# Side-chain changes in a nanobody against a NifB/NifX family protein

The binder covers a helix and the neighbouring strands and loops of a NifB/NifX family molybdenum-iron cluster-binding protein from Butyrivibrio. This surface mixes small, nonpolar and charged side chains.

Target sequence: MAEAVKAAIAFDNFDKPFVRFGKMDHVRVYEIEPDEIIEKELLDIPDASLFKTTEGNGCPGKNEPFLNEVAALLTGCKFLIVGETGGQPGRVLLRYGINVLEQQGEVAEVLGRLQAYLEKSK

Starting nanobody: QVQLQESGGGLVQPGGSLRLSCAASGFTSSIVAMRWYRQAPGEEREFVAFILASSGGTNYADSVKGRFTISRDNGKNTLYLQMNSLKPEDTAVYFCVALGRDLKLSWGQGTQVTVSS

Co-folded model of the target and the binder:
């Protein structure tokens, strides 16, 4: 039985997909199966400034309490897809089983590529 | 909506070739990717090949790599699967599938390919 895979895609506040990690306003979560792709939910990303840190110059990608919150919000997702990320988000989210991927293009095209990759890799 | 109709299946001897076609009609401008799947009796459907509408980028199952080629015509309303060096294990119903921008999959009815002596 093929297991469904959940992938979150990062959007900015103008609903533009595949934005830089630090610019994401919300994510849309998709469930990917061989026979279908379904948008399951939209999750708002909290303002990183609500999370205290002694590191970084206000950069969300270097705010570990914020990164832990993002990982908690994405529980059950195997992928978070952004346009660009620094190294720390990838490391932190990987501890929660979430692979951060850098992709560009149209949402359906990227999800279609991921679906084909998952089919090939099984 | 997108409607898909496969053709080109048939009976062929091992080592032979067939070319499957899939004619797409309806709202075809929404198509972002197309695929071939196959299903043998008593088995689950199996991915065969994938092509992106925009770039033409392709991907293949390992079992068919080097023998099968997926392609689209210049009008991009017809999908092809060229099948060479056919083997008995390629025997299956072959389905054409289109993925739209709305993330919906459209399936054809299938065409039978039988590879037998």
């Amino acid at each position: 039985m093929a297991e469904a895979v959940k992938a979150a895609i990062a959007f900015d506040n103008f609903d533009k997909p595949f934005v830089r990690f630090g610019k994401m306003d919300h994510v849309r979560v998709y469930e990917i199966e061989p026979d279908e792709i379904i948008e399951k939910e939209l999750l708002d990303i909290p303002d990183a400034s609500l999370f205290k840190t002694t590191e970084g110059n206000g950069c969300p990608g270097k705010n570990e309490p914020f990164l832990n919150e993002v990982a908690a919000l994405l529980t059950g997702c195997k992928f978070l897809i952004v346009g660009e990320t620094g190294g720390q988000p990838g490391r932190v989210l990987l501890r929660y089983g979430i692979n951060v991927l850098e992709q560009q293009g149209e949402v359906a095209e990227v999800l279609g590529r991921l679906q084909a990759y998952l089919e090939k890799s099984k | 909506q997108v409607q898909l109709q496969e053709s080109g299946g048939g009976l062929v001897q091992p080592g032979g070739s067939l070319r499957l076609s899939c004619a797409a009609s309806g709202f075809t401008s929404s198509i972002v990717a197309m695929r071939w799947y196959r299903q043998a009796p008593g088995e689950e459907r199996e991915f065969v090949a994938f092509i992106l509408a925009s770039s033409g980028g392709t991907n293949y199952a390992d079992s068919v790599k080097g023998r099968f080629t997926i392609s689209r015509d210049n009008g991009k309303n017809t999908l092809y699967l060229q099948m060479n060096s056919l083997k008995p294990e390629d025997t299956a119903v072959y389905f054409c599938v289109a993925l739209g921008r709305d993330l919906k999959l459209s399936w054809g009815q299938g065409t039978q390919v039988t590879v037998s002596s």

Numbering is sequential along each chain and follows no antibody scheme. The structures and the effects on binding are plausible estimates from computation, and none is measured. Each mutant is made from and compared with the reference, the best design so far, initially the starting nanobody.

1. The first mutant has lysine in place of Phe50, a CDR2 residue lying against Gly112, Arg113 and Ala116 of the target helix. It is predicted to bind worse. No reliable complex emerges, but lysine probably covers this patch less well than a ring and brings positive charge near the target's Arg113.

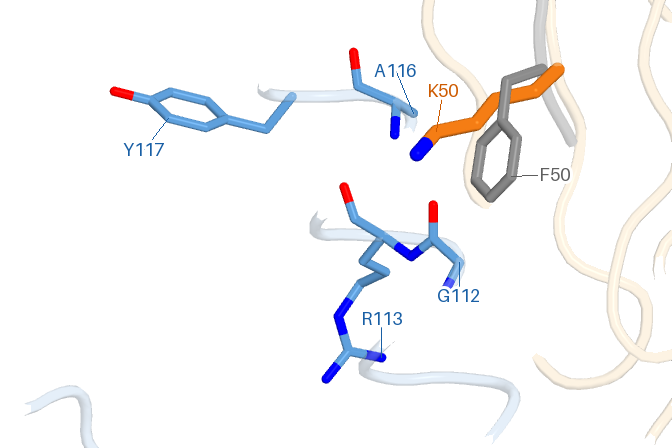
Lysine in place of Phe50, overlaid on the reference pose near target Gly112, Arg113 and Ala116, with the old side chain gray, the new one orange and target residues blue. In every panel, a dashed line is a polar contact in that particular model; only those that persist from model to model count as bonds in the text.

2. CDR2 receives threonine in place of Ser54, which hydrogen-bonds to the target's Glu109. Predicted affinity is essentially unchanged, and the reference stays. Threonine keeps that bond, presumably because it also offers a hydroxyl, although the binder's Tyr37 loses its hydrogen bond to the backbone of target Pro34.

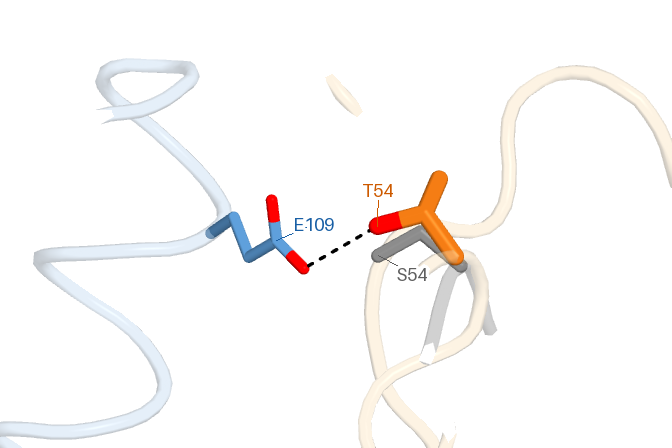
Threonine in place of Ser54, with target Glu109.

3. This mutant carries tryptophan in place of Leu103, the CDR3 residue nestled among the target's Tyr30, Ile37, Ala108 and Leu111. The change is expected to reduce affinity. The binder's placement is uncertain; the double ring may be too large for this nonpolar pocket between strands and helix.

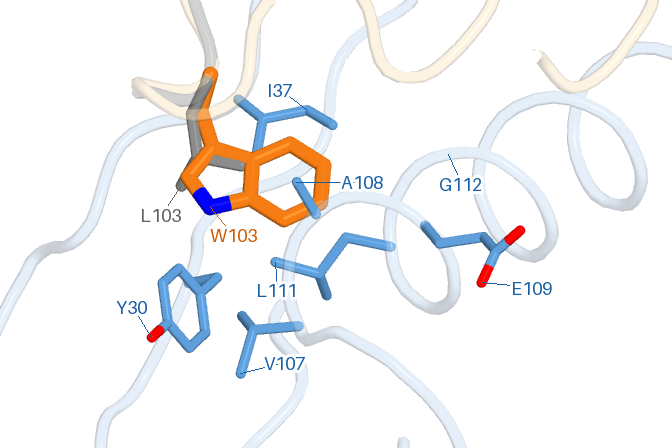
Tryptophan in place of Leu103, overlaid on the reference pose near target Tyr30, Ile37, Ala108 and Leu111.

4. The same target pocket is offered methionine in place of Leu103. This mutant is also predicted to bind worse, again without a dependable pose. Methionine is nonpolar and close to leucine in size, so leucine's branched shape may matter as well.

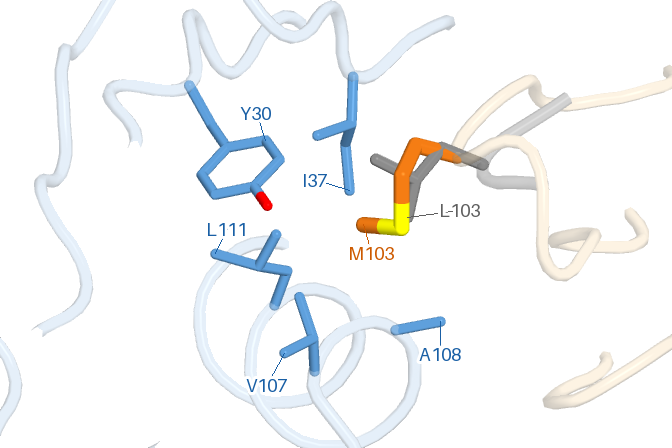
Methionine in place of Leu103, with target Tyr30, Ile37, Ala108 and Leu111.

5. Two changes come together: glutamate in place of Leu52 in CDR2 and lysine in place of Leu105 in CDR3. The first leucine rests on target Glu109 and Arg113, the second on target Asp35. The pair is expected to reduce affinity. With no trustworthy pose, this mutant alone cannot show which new charge is responsible.

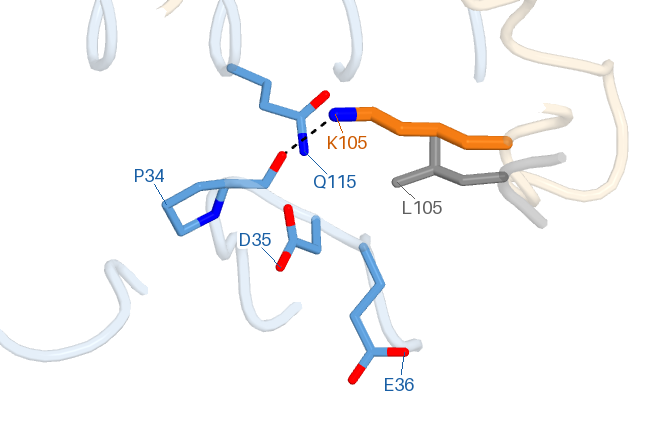
Lysine in place of Leu105, with target Pro34, Asp35, Glu36 and Gln115.

6. The next mutant has only glutamate in place of Leu52, beside the target's Glu109 and Arg113. It is predicted to bind far better and becomes the reference. Glu52 lies along Arg113 and forms a salt bridge with it, a likely source of the gain, while the binder's Phe47 and Asn59 reach target Lys120. The comparison implicates Lys105 in the preceding result.

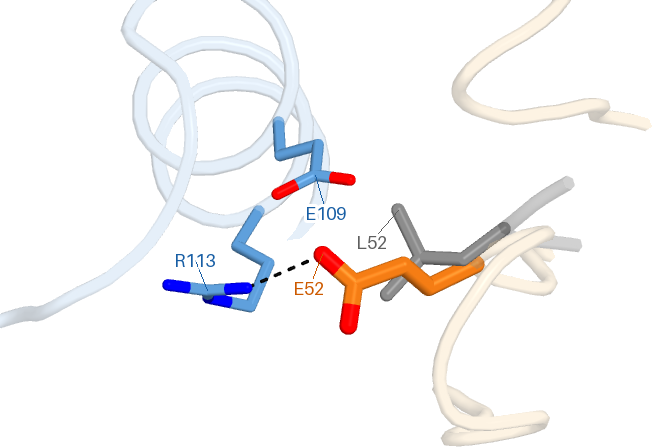
Glutamate in place of Leu52, with target Glu109 and Arg113.

7. Valine in place of Phe50 is combined with lysine in place of Arg101. The ring covers target Gly112, Arg113 and Ala116, and the CDR3 arginine forms a salt bridge with target Glu106. A large reduction in affinity is expected. Val50 only grazes Ala116, and Lys101 keeps the charge but loses the bridge. Either shorter side chain could account for the decline.

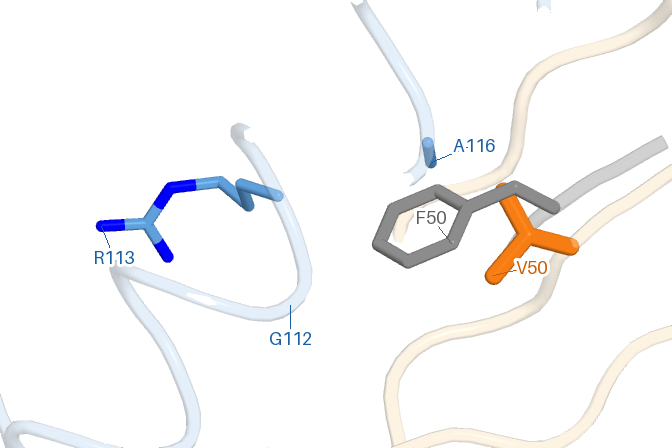
Valine in place of Phe50, with target Gly112, Arg113 and Ala116.

8. This mutant has methionine in place of Ala33, a CDR1 residue without steady target contact, and tyrosine in place of Phe50, over target Gly112, Arg113 and Ala116. It is predicted to bind better, and both changes enter the reference. Met33 now covers Gly112 and Arg113 while Tyr50 rests on Ala116. The binder's Arg35 gains a hydrogen bond to the Gly112 backbone and its Asn59 one to target Lys120, though contacts with target Glu119 are lost. Fuller coverage of the helix may explain the gain, which cannot be assigned to either change alone.

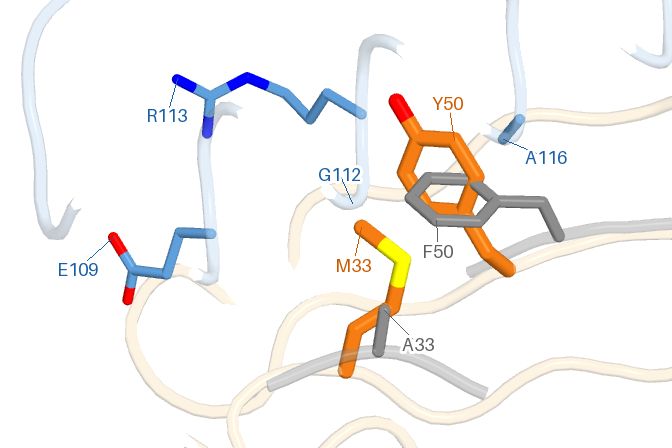
Methionine in place of Ala33 and tyrosine in place of Phe50, with target Glu109, Gly112, Arg113 and Ala116.

9. CDR3 takes glutamine in place of Leu99, which in this reference only brushes the target's Ala108 and Gly112. The mutant is predicted to bind far worse. Gln99 makes similarly faint contacts, and the binder's Arg35 loses its bond to the Gly112 backbone. Direct contacts explain little; a polar amide may fit poorly in these nonpolar surroundings.

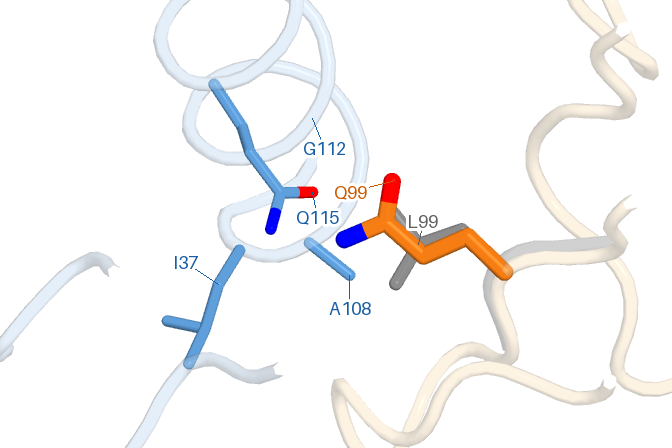
Glutamine in place of Leu99, with target Ile37, Ala108 and Gly112.

10. The change here is valine in place of Leu103, in the pocket of target Tyr30, Ile37, Ala108 and Leu111. It is expected to reduce affinity. Valine keeps the other partners but falls short of Tyr30. Together with the tryptophan and methionine mutants, this suggests a pocket selective for both size and shape.

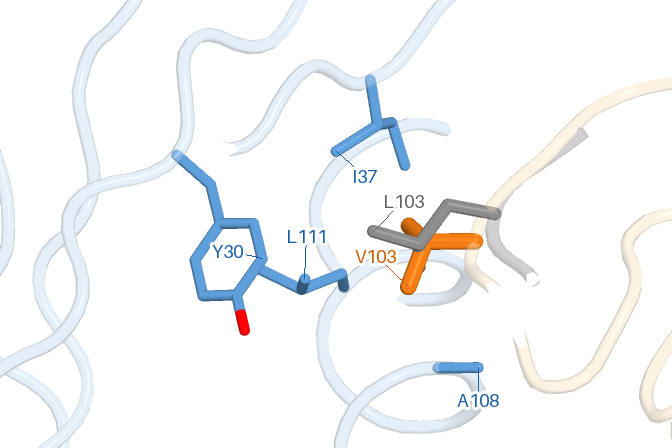
Valine in place of Leu103, with target Tyr30, Ile37, Ala108 and Leu111.

11. Valine in place of Arg101, the partner of target Glu106, accompanies phenylalanine in place of Leu103, the pocket residue. Together they are predicted to bind worse than the reference. Phe103 retains leucine's partners and adds target Val107, whereas Val101 cannot form the salt bridge. The lost bridge is a plausible cause, but the ring could also crowd the pocket.

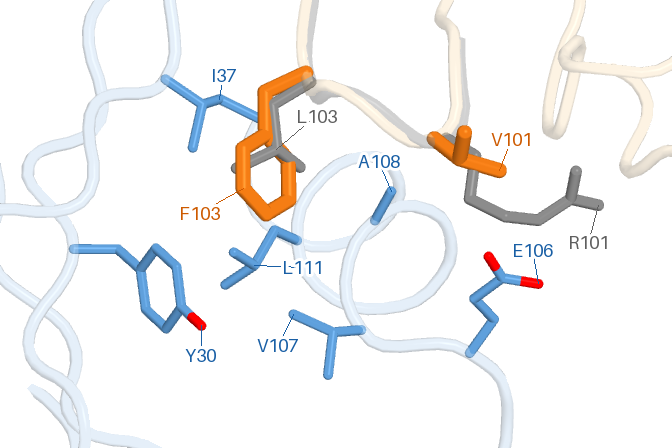
Valine in place of Arg101 and phenylalanine in place of Leu103, with target Tyr30, Ile37, Glu106, Val107 and Leu111.

12. This mutant has leucine in place of Glu52, which forms a salt bridge with target Arg113 but also sits near the like charge of target Glu109. The reversal is expected to enhance affinity and is carried forward. Leucine lies against both residues without charge repulsion. The preference at position 52 thus seems to depend on its neighbours: with Met33 also covering Arg113, the bridge may be worth less.

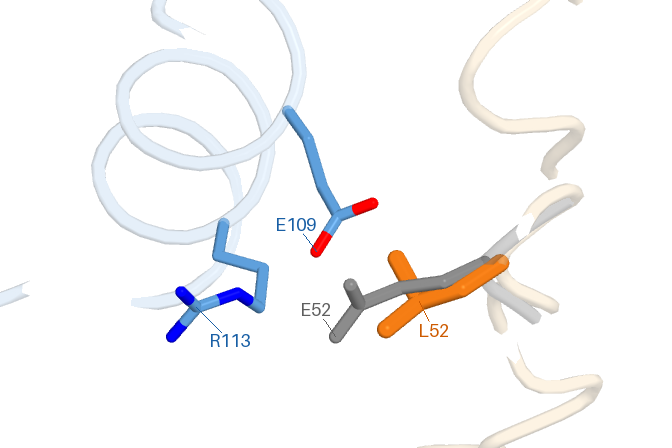
Leucine in place of Glu52, with target Glu109 and Arg113.

13. Leucine in place of Met33 is paired with threonine in place of Leu105. The methionine touches target Gly112 and Arg113, and Leu105 touches target Asp35. The mutant is predicted to bind worse. Leu33 reaches only Gly112, Thr105 scarcely meets Asp35, and the binder's Arg35 loses its bond to the Gly112 backbone. Reduced reach at either position may be responsible.

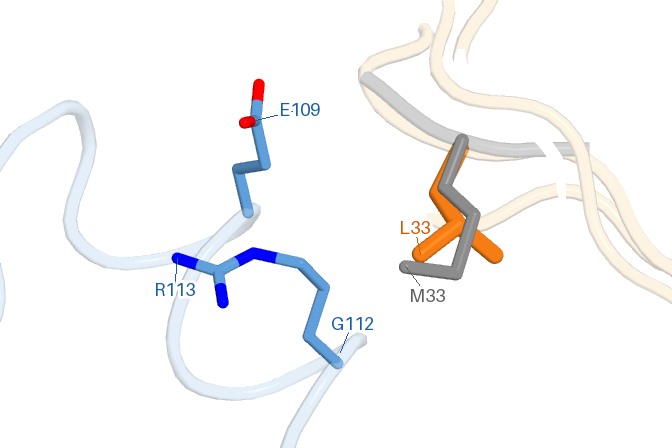
Leucine in place of Met33, with target Glu109, Gly112 and Arg113.

14. The changes are glutamine in place of Tyr50, which lies on target Arg113 and Ala116, and glutamate in place of Gly100, a CDR3 residue skimming target Ala108. They are expected to reduce affinity greatly. Gln50 has only marginal contact with the helix, and Glu100 gains no partner. Loss of the ring would fit earlier results, although replacing glycine could also strain the loop.

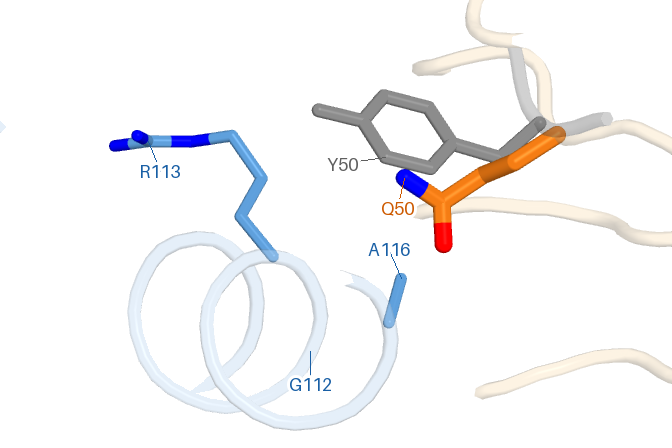
Glutamine in place of Tyr50, with target Gly112, Arg113 and Ala116.

15. This mutant has glycine in place of Leu99, which in the current reference contacts the target's Ile37. It is predicted to bind far worse, and its position on the target is unresolved. Removing the side chain probably leaves a gap and loosens CDR3.

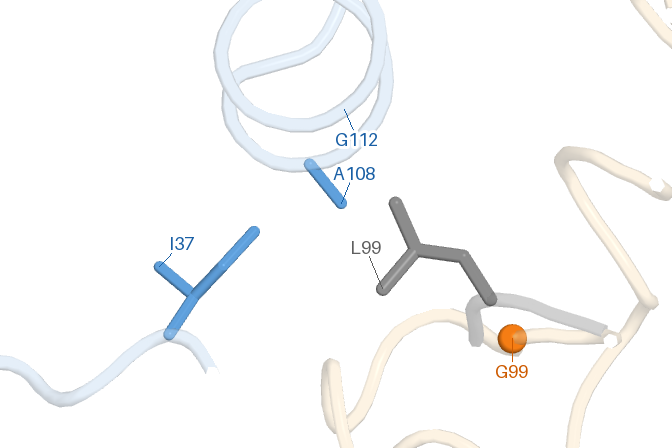
Glycine in place of Leu99, overlaid on the reference pose near target Ile37, Ala108 and Gly112.

16. The next change is aspartate in place of Leu99, again beside target Ile37. Reduced affinity is expected. Asp99 merely grazes target Gly112, the binder's Arg35 loses its bond to that residue, and its Leu103 loses contact with target Leu111. All the substitutions at position 99 suggest that nonpolar bulk here supports neighbouring contacts.

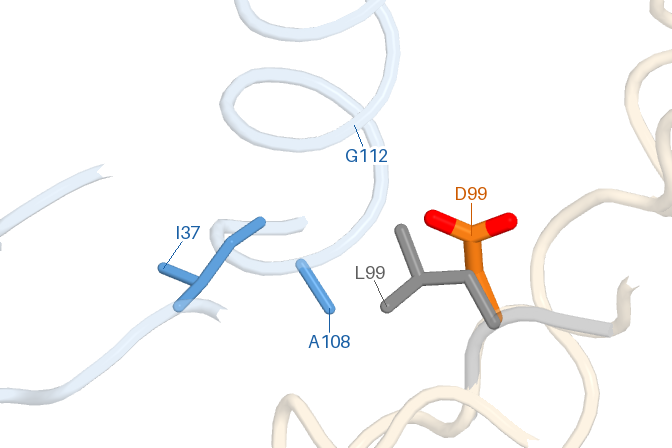
Aspartate in place of Leu99, with target Ile37, Ala108 and Gly112.

17. CDR3 receives phenylalanine in place of Leu105, which rests on the target's Asp35. The mutant is predicted to bind about as well as the reference, which is retained. The ring extends to target Glu36, Ile37 and Gln115, so there appears to be room here, but the wider contact brings no evident benefit.

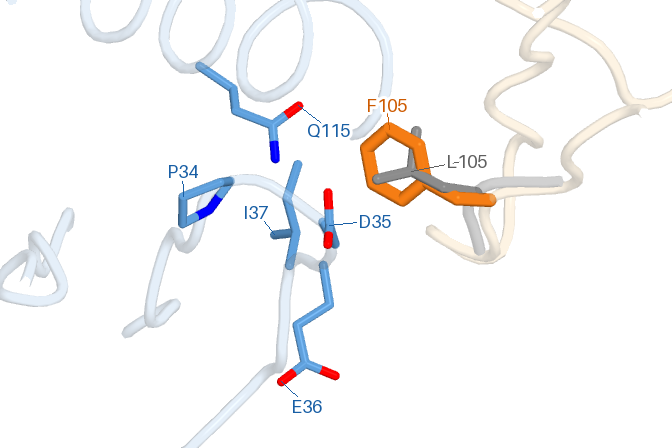
Phenylalanine in place of Leu105, with target Asp35, Glu36, Ile37 and Gln115.

18. This mutant has arginine in place of Leu105, next to target Asp35. It is predicted to bind worse. Arg105 forms a salt bridge with Asp35 and a hydrogen bond to the target's Pro34 backbone, while the binder's Phe47 loses contact with target Ala116. The new bonds may not repay the cost of drawing a charge out of water, consistent with the Lys105 result.

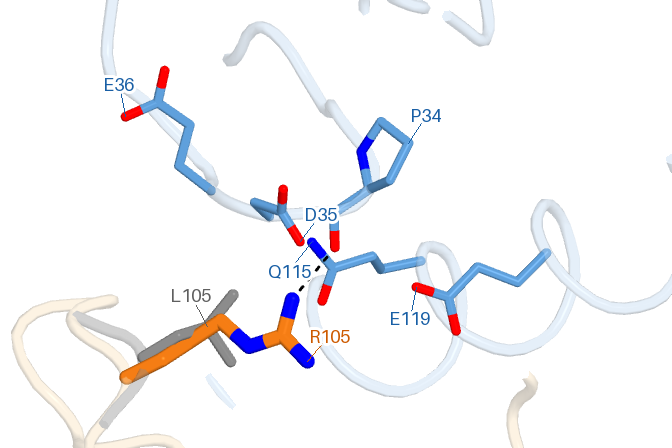
Arginine in place of Leu105, with target Pro34, Asp35 and Glu36.

The best design is mutant 12, which differs from the start only by Met33 and Tyr50. It is predicted to bind far better than the starting nanobody, and its interface is modelled with confidence.

Final sequence: QVQLQESGGGLVQPGGSLRLSCAASGFTSSIVMMRWYRQAPGEEREFVAYILASSGGTNYADSVKGRFTISRDNGKNTLYLQMNSLKPEDTAVYFCVALGRDLKLSWGQGTQVTVSS

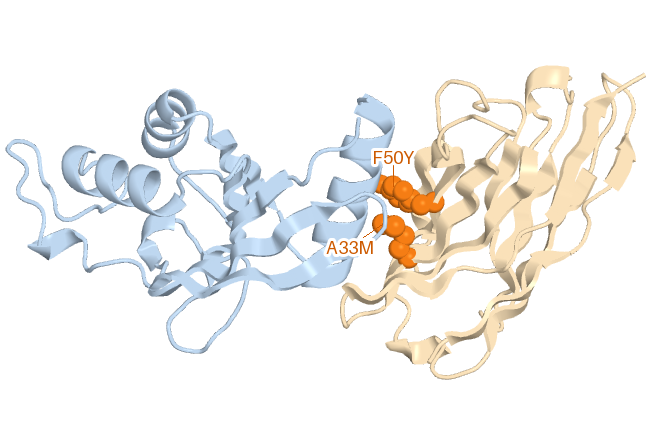
The final complex, with the target pale blue, the binder pale orange and the side chains that differ from the start as orange spheres.

For this target, the predictions favor a nonpolar centre. Binder position 103 prefers leucine in the pocket of target Tyr30, Ile37, Ala108 and Leu111, with another leucine at position 99 beside Ile37. Over target Gly112, Arg113 and Ala116, methionine at position 33 and tyrosine at 50 are favored as a pair. With them, leucine does better than glutamate at position 52.

Polar contacts complete the modelled interface. The binder's Arg101 and Arg45 pair with target Glu106 and Asp35, its Arg35 bonds to target Gly112 and Gln115, and serine or threonine at position 54 bonds to target Glu109. Position 105 accepts leucine or phenylalanine.

The predictions disfavor glycine or polar residues at binder position 99, departures from leucine at 103, and positive charge at 105, even when it forms a salt bridge. Mutants lacking the ring at position 50 or the arginine at 101 also fare worse, although that evidence comes mostly from paired changes.